Mutations at an antibody interface with a Rieske protein: questions and answers

The target is a Rieske (2Fe-2S) protein from a Planctomycetota bacterium; the sequence may be one domain of it.

Target: MPLVRLCSIEEAPAPGKGAHFDVGDGPGIALFNVNGEFRAVEDNCPHMHAPLHDAICARGVITCLWHGWQFDLKTGVSLMSDRIRVKIYDVRLEGNAVFVDVPVSV

Starting antibody, VH and VL: VH: QVQLVQSGAEVKKPGSSVKVSCKASGYTFSSYNHHWVRQAPGQGLEWMGVILPKLGIADYNQRFKGRVTITADESTSTAYMELSSLRSEDTAVYYCARLDPELLTLAYWGQGTLVTVSS VL: DIVMTQTPLSLSVTPGQPASISCRSSRSVRHSKGINLLHWYLQKPGQSPQLLIYKASNRLIGVPDRFSGSGSGTDFTLKISRVEAEDVGVYYCSQIFSLPFTFGQGTKLEIK

Folding the sequences together gives this model.
Amino acid sequence: MPLVRLCSIEEAPAPGKGAHFDVGDGPGIALFNVNGEFRAVEDNCPHMHAPLHDAICARGVITCLWHGWQFDLKTGVSLMSDRIRVKIYDVRLEGNAVFVDVPVSV
Amino acid sequence: QVQLVQSGAEVKKPGSSVKVSCKASGYTFSSYNHHWVRQAPGQGLEWMGVILPKLGIADYNQRFKGRVTITADESTSTAYMELSSLRSEDTAVYYCARLDPELLTLAYWGQGTLVTVSS
Amino acid sequence: DIVMTQTPLSLSVTPGQPASISCRSSRSVRHSKGINLLHWYLQKPGQSPQLLIYKASNRLIGVPDRFSGSGSGTDFTLKISRVEAEDVGVYYCSQIFSLPFTFGQGTKLEIK
Repeated sequence: MPLVRLCSIEEAPAPGKGAHFDVGDGPGIALFNVNGEFRAVEDNCPHMHAPLHDAICARGVITCLWHGWQFDLKTGVSLMSDRIRVKIYDVRLEGNAVFVDVPVSV
Repeated sequence: QVQLVQSGAEVKKPGSSVKVSCKASGYTFSSYNHHWVRQAPGQGLEWMGVILPKLGIADYNQRFKGRVTITADESTSTAYMELSSLRSEDTAVYYCARLDPELLTLAYWGQGTLVTVSS
Repeated sequence: DIVMTQTPLSLSVTPGQPASISCRSSRSVRHSKGINLLHWYLQKPGQSPQLLIYKASNRLIGVPDRFSGSGSGTDFTLKISRVEAEDVGVYYCSQIFSLPFTFGQGTKLEIK
């Protein structure tokens, strides 16, 4: 599974904040800081395909700025419907950098 | 028809507060996020913050940290912006705007509220 | 913050002549699938901003076809093929890719 470097720890979002990172040709990754723990999701709200990197983040839940859909950052599951998910990625801290594990898709 | 009607112009002294209202009609208020943007005389536009009325959660431009409070009253379909500790530099027209999620932009704007801060 | 830079800041145009306004962003405002979260507004004297072009190139219904937008990523252009008297005002580009939402400095269009 390829690890993709997003940023240094100093460049990472502050607690309670998110940031966008380009990965390939897709919508990229939204990286959130939840009380010093990093969580990563695809930067694309499944509802209307809005960016998620500026979603309001509280208690491990993000709220999309466009229609207010909410997602649990640990599971990616919507609080509005258990049938709706955002893609999540495993985050790894190595040295001074934040990595995500991006599965190779066919 | 989507409409955003704002409260009238205000004249304020430095150090006081102002609260501007933005009454929405023609749509379900709580289903949309409402933004505030200001424009000082002869200057450009500056985004101030957003309210998500369904959850009562707001987020703000860091430049206004601690001075701006954005709230909503769902029962009256009205958003509010309060700016405290006013300075002469806060003299501006304050706009509310609703985001259109299909156009992915601030498509609907109120008429603006002039706030003048002078001694 | 994403900085939006407009050029020129002022235009004085003879009626019937074309006008062109450039907008550059400090970072890409392109979302997935080629959607650019870049918009153009006109603020006529004494009025609130009104949307002209959304997603870089889409003309809002009711906006005359003499207005067109183009560009992608970080470089965008608004063109007016034949300027008319009612086109007077300040033109702003804006991005809503990231908070805070930011606007260009504005381009004031005047009739000569």

Structures and outcomes alike are computed: a model's prediction, not a laboratory measurement, settles every answer below, and whether any of these designs really binds is unknown. Residues are numbered sequentially along each chain.

1. Q: The starting design is the first reference. One mutant carries L99Q and E102T in CDR-H3 of VH, plus L99Y in CDR-L3 of VL. In the reference, VH Leu99 packs against target Trp66 and VH Glu102 against target Met48. VL Leu99 packs on target Asp54 and Leu65, and its backbone hydrogen-bonds to Asp54. Does this mutant retain less predicted affinity for the target than the reference?

A: Yes, it is predicted to retain far less, and the reference stands. The model finds no reliable placement for any of the three new side chains, so there are no new contacts to read. Swapping leucine for polar glutamine beside Trp66 probably costs hydrophobic packing, but the three mutations are not separated.

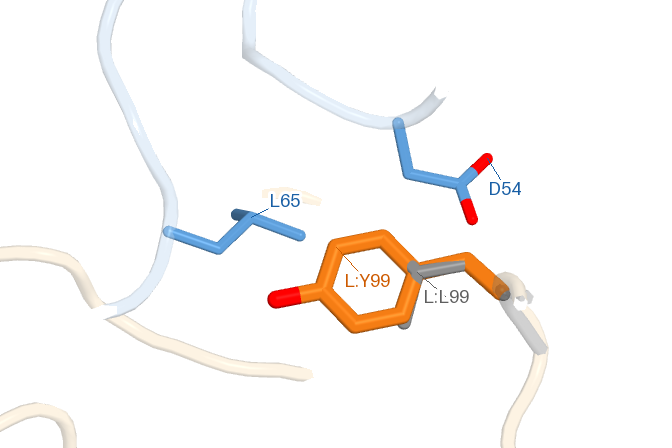
VL L99Y laid onto the earlier design's pose, with target Asp54 and Leu65; the old side chain is gray, the new one orange and the target residues blue. These views use one predicted model apiece and draw its polar contacts as dashes; the discussion ignores those that don't recur across predictions.

2. Q: VH Leu52, in CDR-H2, packs on target Ile56 and Thr63. The mutation is L52H, alone. Up, down, or flat: predicted binding after L52H?

A: Down, by a large margin, so Leu52 stays in the reference. The position of His52 cannot be trusted in the model. A likely reason is that histidine, more polar than leucine, is a poor replacement in a greasy contact.

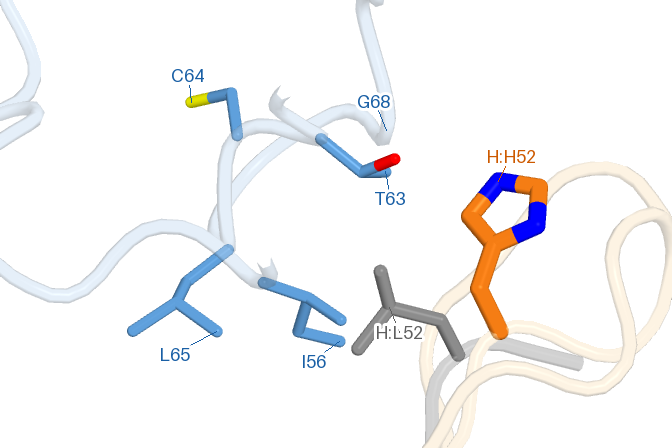
VH L52H, with target Ile56, Thr63, Cys64, Leu65 and Gly68.

3. Q: The same VH residue, Leu52, with the same contacts to target Ile56 and Thr63, now becomes threonine. Is there any predicted binding benefit from L52T?

A: None. It's a large predicted liability, and the reference is unchanged. Thr52 has no dependable pose either. Threonine is smaller and more polar than leucine, so it probably fills less of the hydrophobic contact.

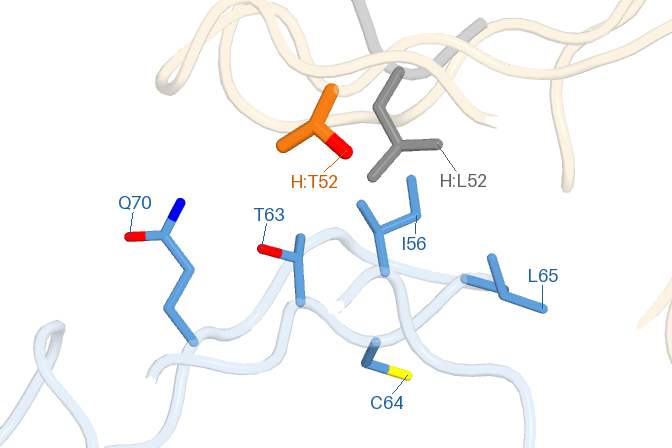
VH L52T, with target Ile56, Thr63, Cys64, Leu65 and Gln70.

4. Q: This mutant pairs L104K in CDR-H3 of VH with S32T in CDR-L1 of VL. VH Leu104 packs on target Trp66, and VL Ser32 sits against target Pro27. I only have budget for mutants that improve predicted binding. Does this pair qualify?

A: It qualifies; predicted binding goes up by a large margin, and both mutations enter the reference. VH Lys104 still packs on Trp66 and adds a hydrogen bond to the backbone of target Met48. VL Thr32 now contacts target Asn44 and His49, while the unmutated VL Arg27 forms a salt bridge with target Asp22. Lysine's added polar contact may help, though the pair leaves the credit undivided.

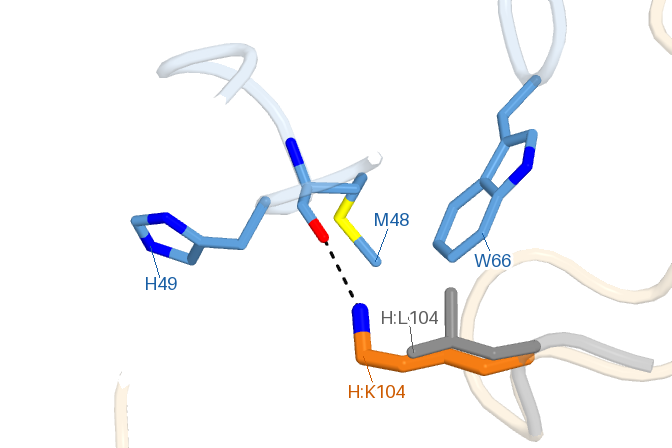
VH L104K, with target Met48, His49 and Trp66.

5. Q: Three VH mutations come together: N33M in CDR-H1, and I57Y and D59Y in CDR-H2. Asn33 hydrogen-bonds to the backbone of target Leu65, Ile57 packs on target Ile56, and Asp59 makes a salt bridge with target Lys17. Does the triple mutant retain less predicted affinity for the target than the reference?

A: Yes, it is predicted to retain less, and none of the three is kept. Met33 packs on Leu65 and Trp66, and Tyr57 still meets Ile56, but Tyr59 holds no lasting contact. Neighbouring VH residues gain packing on target Met48, His67 and Gly68. An uncharged tyrosine cannot replace Asp59's salt bridge, which may contribute to the loss.

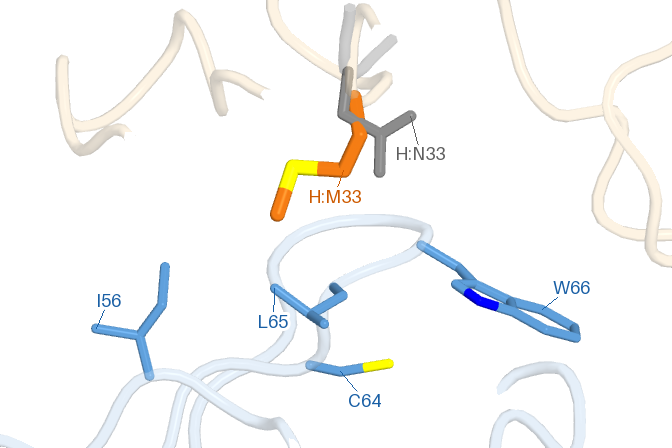
VH N33M, with target Ile56, Cys64, Leu65 and Trp66.

6. Q: VH N33L, in CDR-H1, is combined with VL R27L, in CDR-L1. VH Asn33 hydrogen-bonds to the backbone of target Leu65; VL Arg27 is salt-bridged to target Asp22. Up, down, or flat: predicted binding after both?

A: Down, and the reference keeps Asn33 and Arg27. VH Leu33 packs on target Leu65 and His67, and VH Pro101 picks up Met48, but VL Leu27 has no stable partner. Leucine has no charge to offer Asp22, a probable cost; the share due to N33L is unclear.

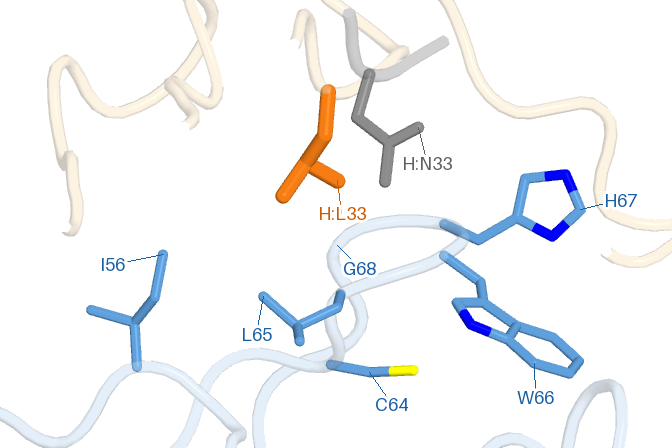
VH N33L, with target Ile56, Cys64, Leu65, Trp66, His67 and Gly68.

7. Q: Three VH mutations are made at once: D59W in CDR-H2, with P101F and E102I in CDR-H3. Asp59 is salt-bridged to target Lys17, Pro101 packs on target His67, and Glu102 packs on target Met48. Is there any predicted binding benefit from this set?

A: No predicted benefit, no harm: the mutant comes out about level, and the reference is retained. Phe101 spreads over Met48, Trp66 and His67, but Trp59 and Ile102 make only glancing contacts. The salt bridge between VL Arg27 and target Asp22 also disappears. Phe101's extra hydrophobic contact may be offsetting losses elsewhere.

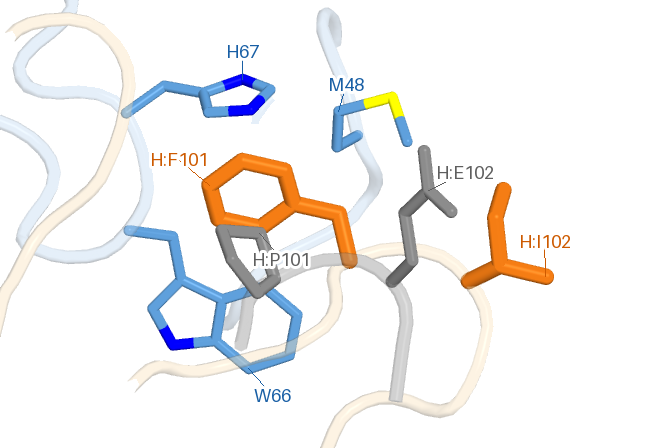
VH P101F and E102I, with target Met48, Trp66 and His67.

8. Q: Two CDR-H3 mutations in VH, P101E and K104L, are made together. Pro101 packs on target His67; Lys104 packs on target Trp66 and hydrogen-bonds to the backbone of Met48. I only have budget for mutants that improve predicted binding. Does this one qualify?

A: It doesn't; predicted binding goes down sharply, and the reference is untouched. Glu101 reaches Met48 and His67, and Leu104 keeps Trp66. VH Asn33 even gains contacts with Trp66, while the VL Arg27 salt bridge is lost. Leucine cannot make Lys104's hydrogen bond, which plausibly hurts, though Glu101 may share the blame.

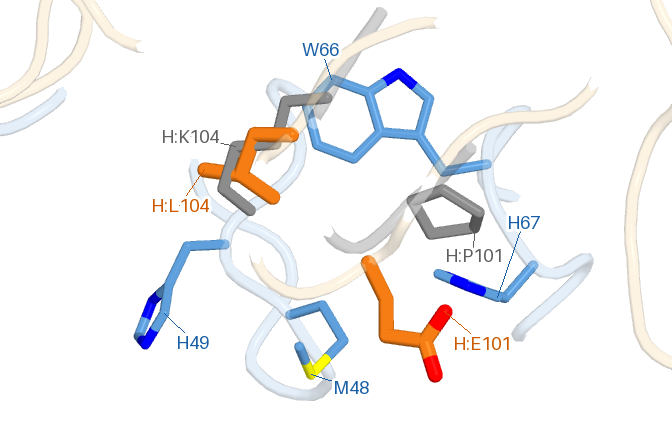
VH P101E and K104L, with target Met48, His49, Trp66 and His67.

9. Q: VH Asn33, in CDR-H1, hydrogen-bonds to the backbone of target Leu65. The single mutation is N33R. Does the mutant retain less predicted affinity for the target than the reference?

A: Yes, far less by prediction, so Asn33 remains. The model gives no trustworthy position for Arg33. Arginine is much larger than asparagine and charged, and probably does not suit the space beside Leu65.

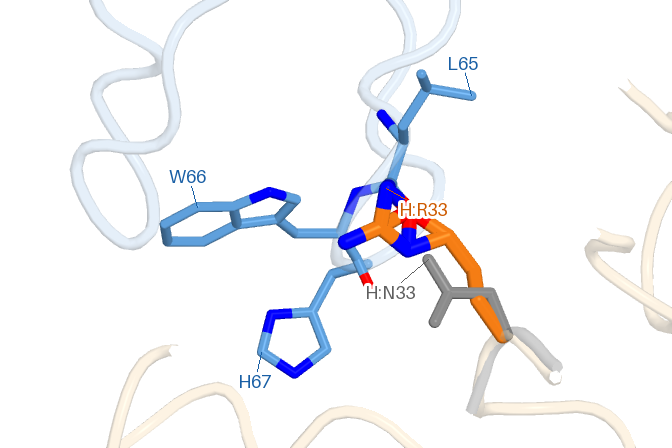
VH N33R, with target Leu65, Trp66 and His67.

10. Q: The set is VH L55V in CDR-H2, VH P101A in CDR-H3 and VL S98D in CDR-L3. VH Leu55 packs on target Thr63, VH Pro101 on target His67, and VL Ser98 hydrogen-bonds to target His53. Up, down, or flat: predicted binding after all three?

A: Down, and steeply; nothing is carried forward. VH Val55 only grazes the target, and VH Ala101 packs on Met48 instead of His67. VL Asp98 keeps the bond to His53 but lies near target Asp54. Two negative charges so close probably repel, though the set does not isolate that effect.

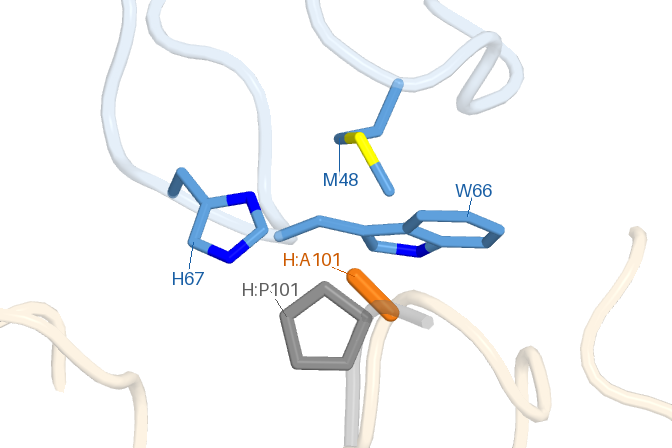
VH P101A, with target Met48, Trp66 and His67.

11. Q: This mutant joins VH S31N in CDR-H1 with VL L37Y in CDR-L1 and VL F97V in CDR-L3. VH Ser31 hardly meets target His67. VL Leu37 packs on target Pro51 and Trp66. VL Phe97 packs on target His20 and His53, and its backbone hydrogen-bonds to His53. Is there any predicted binding benefit?

A: None. It's a severe predicted liability, and the reference holds. None of the new residues is placed with confidence. Valine lacks the aromatic ring that Phe97 sets against two histidines, a plausible loss, but the mutations are not tested apart.

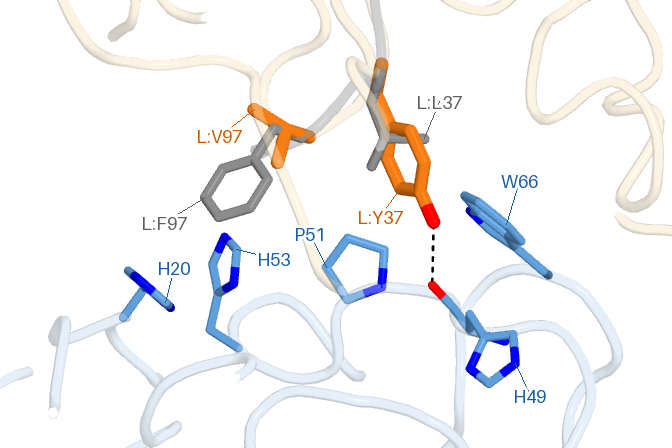
VL F97V and L37Y, with target His20, His49, Pro51, His53 and Trp66.

12. Q: VL Arg27, in CDR-L1, forms a salt bridge with target Asp22. Here R27L is made alone. I only have budget for mutants that improve predicted binding. Does R27L qualify?

A: It doesn't; predicted binding goes down, and Arg27 stays. Leu27 finds no steady partner on the target, and VL His31 loses its hydrogen bond to the backbone of target Asp43. The likely reason is the missing positive charge opposite Asp22.

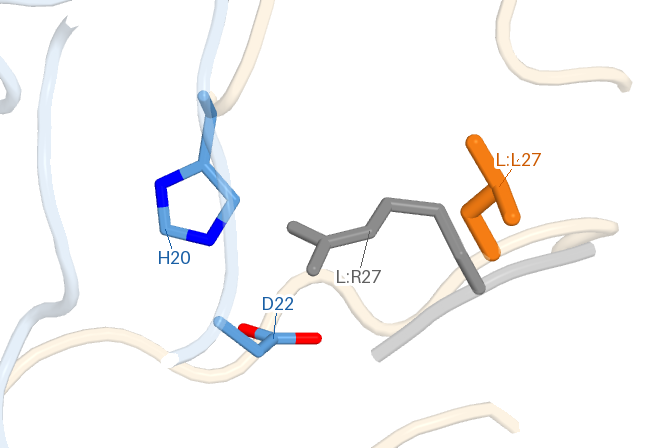
VL R27L, with target His20 and Asp22.

13. Q: VH L99E and K104N, both in CDR-H3, are combined with VL S98G in CDR-L3. VH Leu99 packs on target Trp66. VH Lys104 also packs there and hydrogen-bonds to the backbone of Met48. VL Ser98 hydrogen-bonds to target His53. Does the mutant retain less predicted affinity for the target than the reference?

A: Yes, it is predicted to retain far less, and the reference is kept. No replacement settles into a believable pose. Glycine has no side chain with which to bond His53, one probable cost among three unseparated changes.

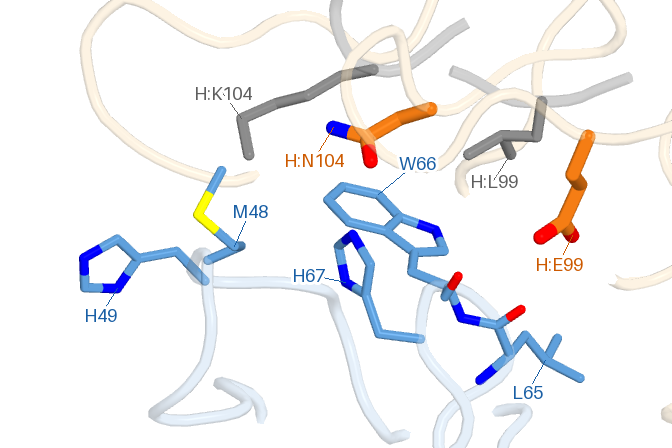
VH K104N and L99E, with target Met48, His49, Leu65, Trp66 and His67.

14. Q: VH Pro101, in CDR-H3, packs on target His67. The single mutation is P101L. Up, down, or flat: predicted binding after P101L?

A: Up, and Leu101 joins the reference. It packs on target Met48, Trp66 and His67, while VH Asn33 gains a hydrogen bond to the backbone of Trp66. Leucine's larger hydrophobic side chain probably covers more of this surface than proline does.

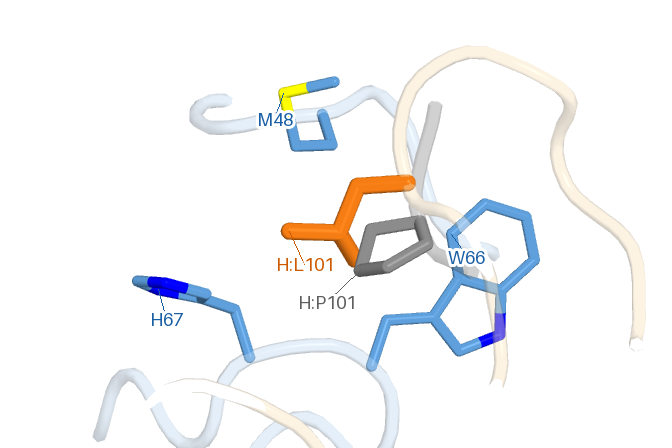
VH P101L, with target Met48, Trp66 and His67.

15. Q: The mutations are VH N33T in CDR-H1, with VL I96T and L99F in CDR-L3. VH Asn33 hydrogen-bonds to the backbones of target Leu65 and Trp66. VL Ile96 packs on Trp66. VL Leu99 packs on target Asp54 and Leu65, with a backbone hydrogen bond to Asp54. Is there any predicted binding benefit from the three together?

A: Yes, a predicted benefit, and all three are carried forward. VH Thr33 keeps the bond to Leu65 and packs on Leu65 and Trp66. VL Thr96 and Phe99 preserve their predecessors' contacts. VH Val50 and Leu52 gain packing on Leu65, though some VL contacts in CDR-L1 are lost. Threonine may suit position 33 by being small and able to both bond and pack, but the gain belongs to the set.

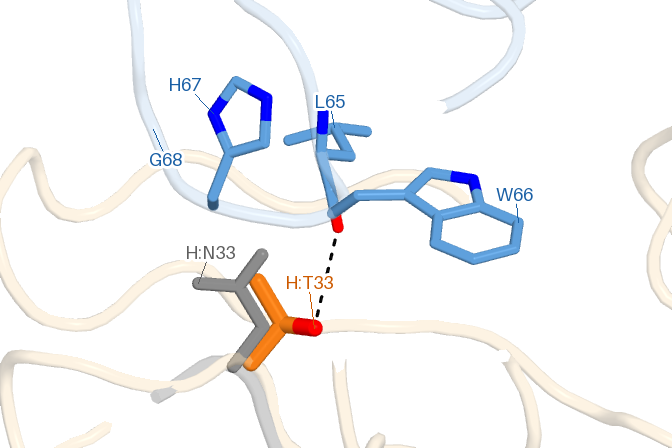
VH N33T, with target Leu65, Trp66, His67 and Gly68.

16. Q: VH A58V in CDR-H2 is joined by VL T96F and F99M in CDR-L3. VH Ala58 only brushes target Ile56. VL Thr96 packs on target Trp66. VL Phe99 packs on target Asp54 and Leu65 and holds Asp54 through its backbone. I only have budget for mutants that improve predicted binding. Does this set qualify?

A: It doesn't; predicted binding goes down, and the reference stays. VH Val58 is as marginal as alanine, VL Phe96 now barely meets Trp66, and VL Met99 repeats the old contacts. VH Thr33 loses its contacts with Leu65. Phenylalanine may be too bulky at VL 96, but the cause is not isolated.

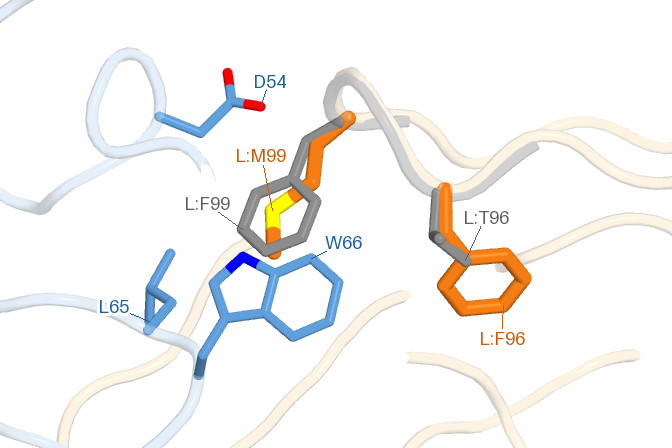
VL F99M and T96F, with target Asp54, Leu65 and Trp66.

The last reference is the overall best, predicted to be far better than the start. It carries L104K, P101L and N33T in VH, and S32T, I96T and L99F in VL.

Final antibody, VH and VL: VH: QVQLVQSGAEVKKPGSSVKVSCKASGYTFSSYTHHWVRQAPGQGLEWMGVILPKLGIADYNQRFKGRVTITADESTSTAYMELSSLRSEDTAVYYCARLDLELKTLAYWGQGTLVTVSS VL: DIVMTQTPLSLSVTPGQPASISCRSSRSVRHTKGINLLHWYLQKPGQSPQLLIYKASNRLIGVPDRFSGSGSGTDFTLKISRVEAEDVGVYYCSQTFSFPFTFGQGTKLEIK

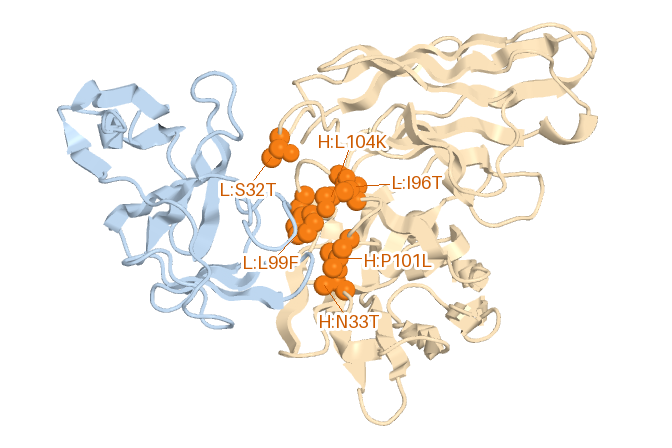
The whole final complex, target pale blue and binder pale orange, with the side chains that differ from the start as orange spheres.

What this target wants from a binder, as far as the predictions favor anything, is a hydrophobic centre with a few well-placed polar contacts. The clearest evidence comes from single mutations. VH 52 favors leucine over histidine or threonine, next to target Ile56 and Thr63 at the start and Leu65 and Gly68 at the end. VH 101 favors leucine over proline, against Met48, Trp66 and His67. VL 27 favors a positive charge facing Asp22, although one mutant loses that salt bridge and still comes out level. At VH 33 arginine is strongly disfavored; small, polar threonine appears in an improved set, while methionine and leucine appear only in weaker ones.

Other lessons are less certain because mutations came together. Lysine at VH 104 enters with a large predicted gain, and the mutants that replace it fall far behind. At VL 99, phenylalanine arrives in a better set, while tyrosine and methionine sit in worse ones. Keeping VH Leu99 on Trp66, VL Phe97 on His20 and His53, and VL Ser98 bonded to His53 looks prudent. Avoid a negative charge at VL 98, near Asp54, and be wary of bulk at VL 96. VH Asp59 seems less critical, since a mutant without it is predicted to do about as well.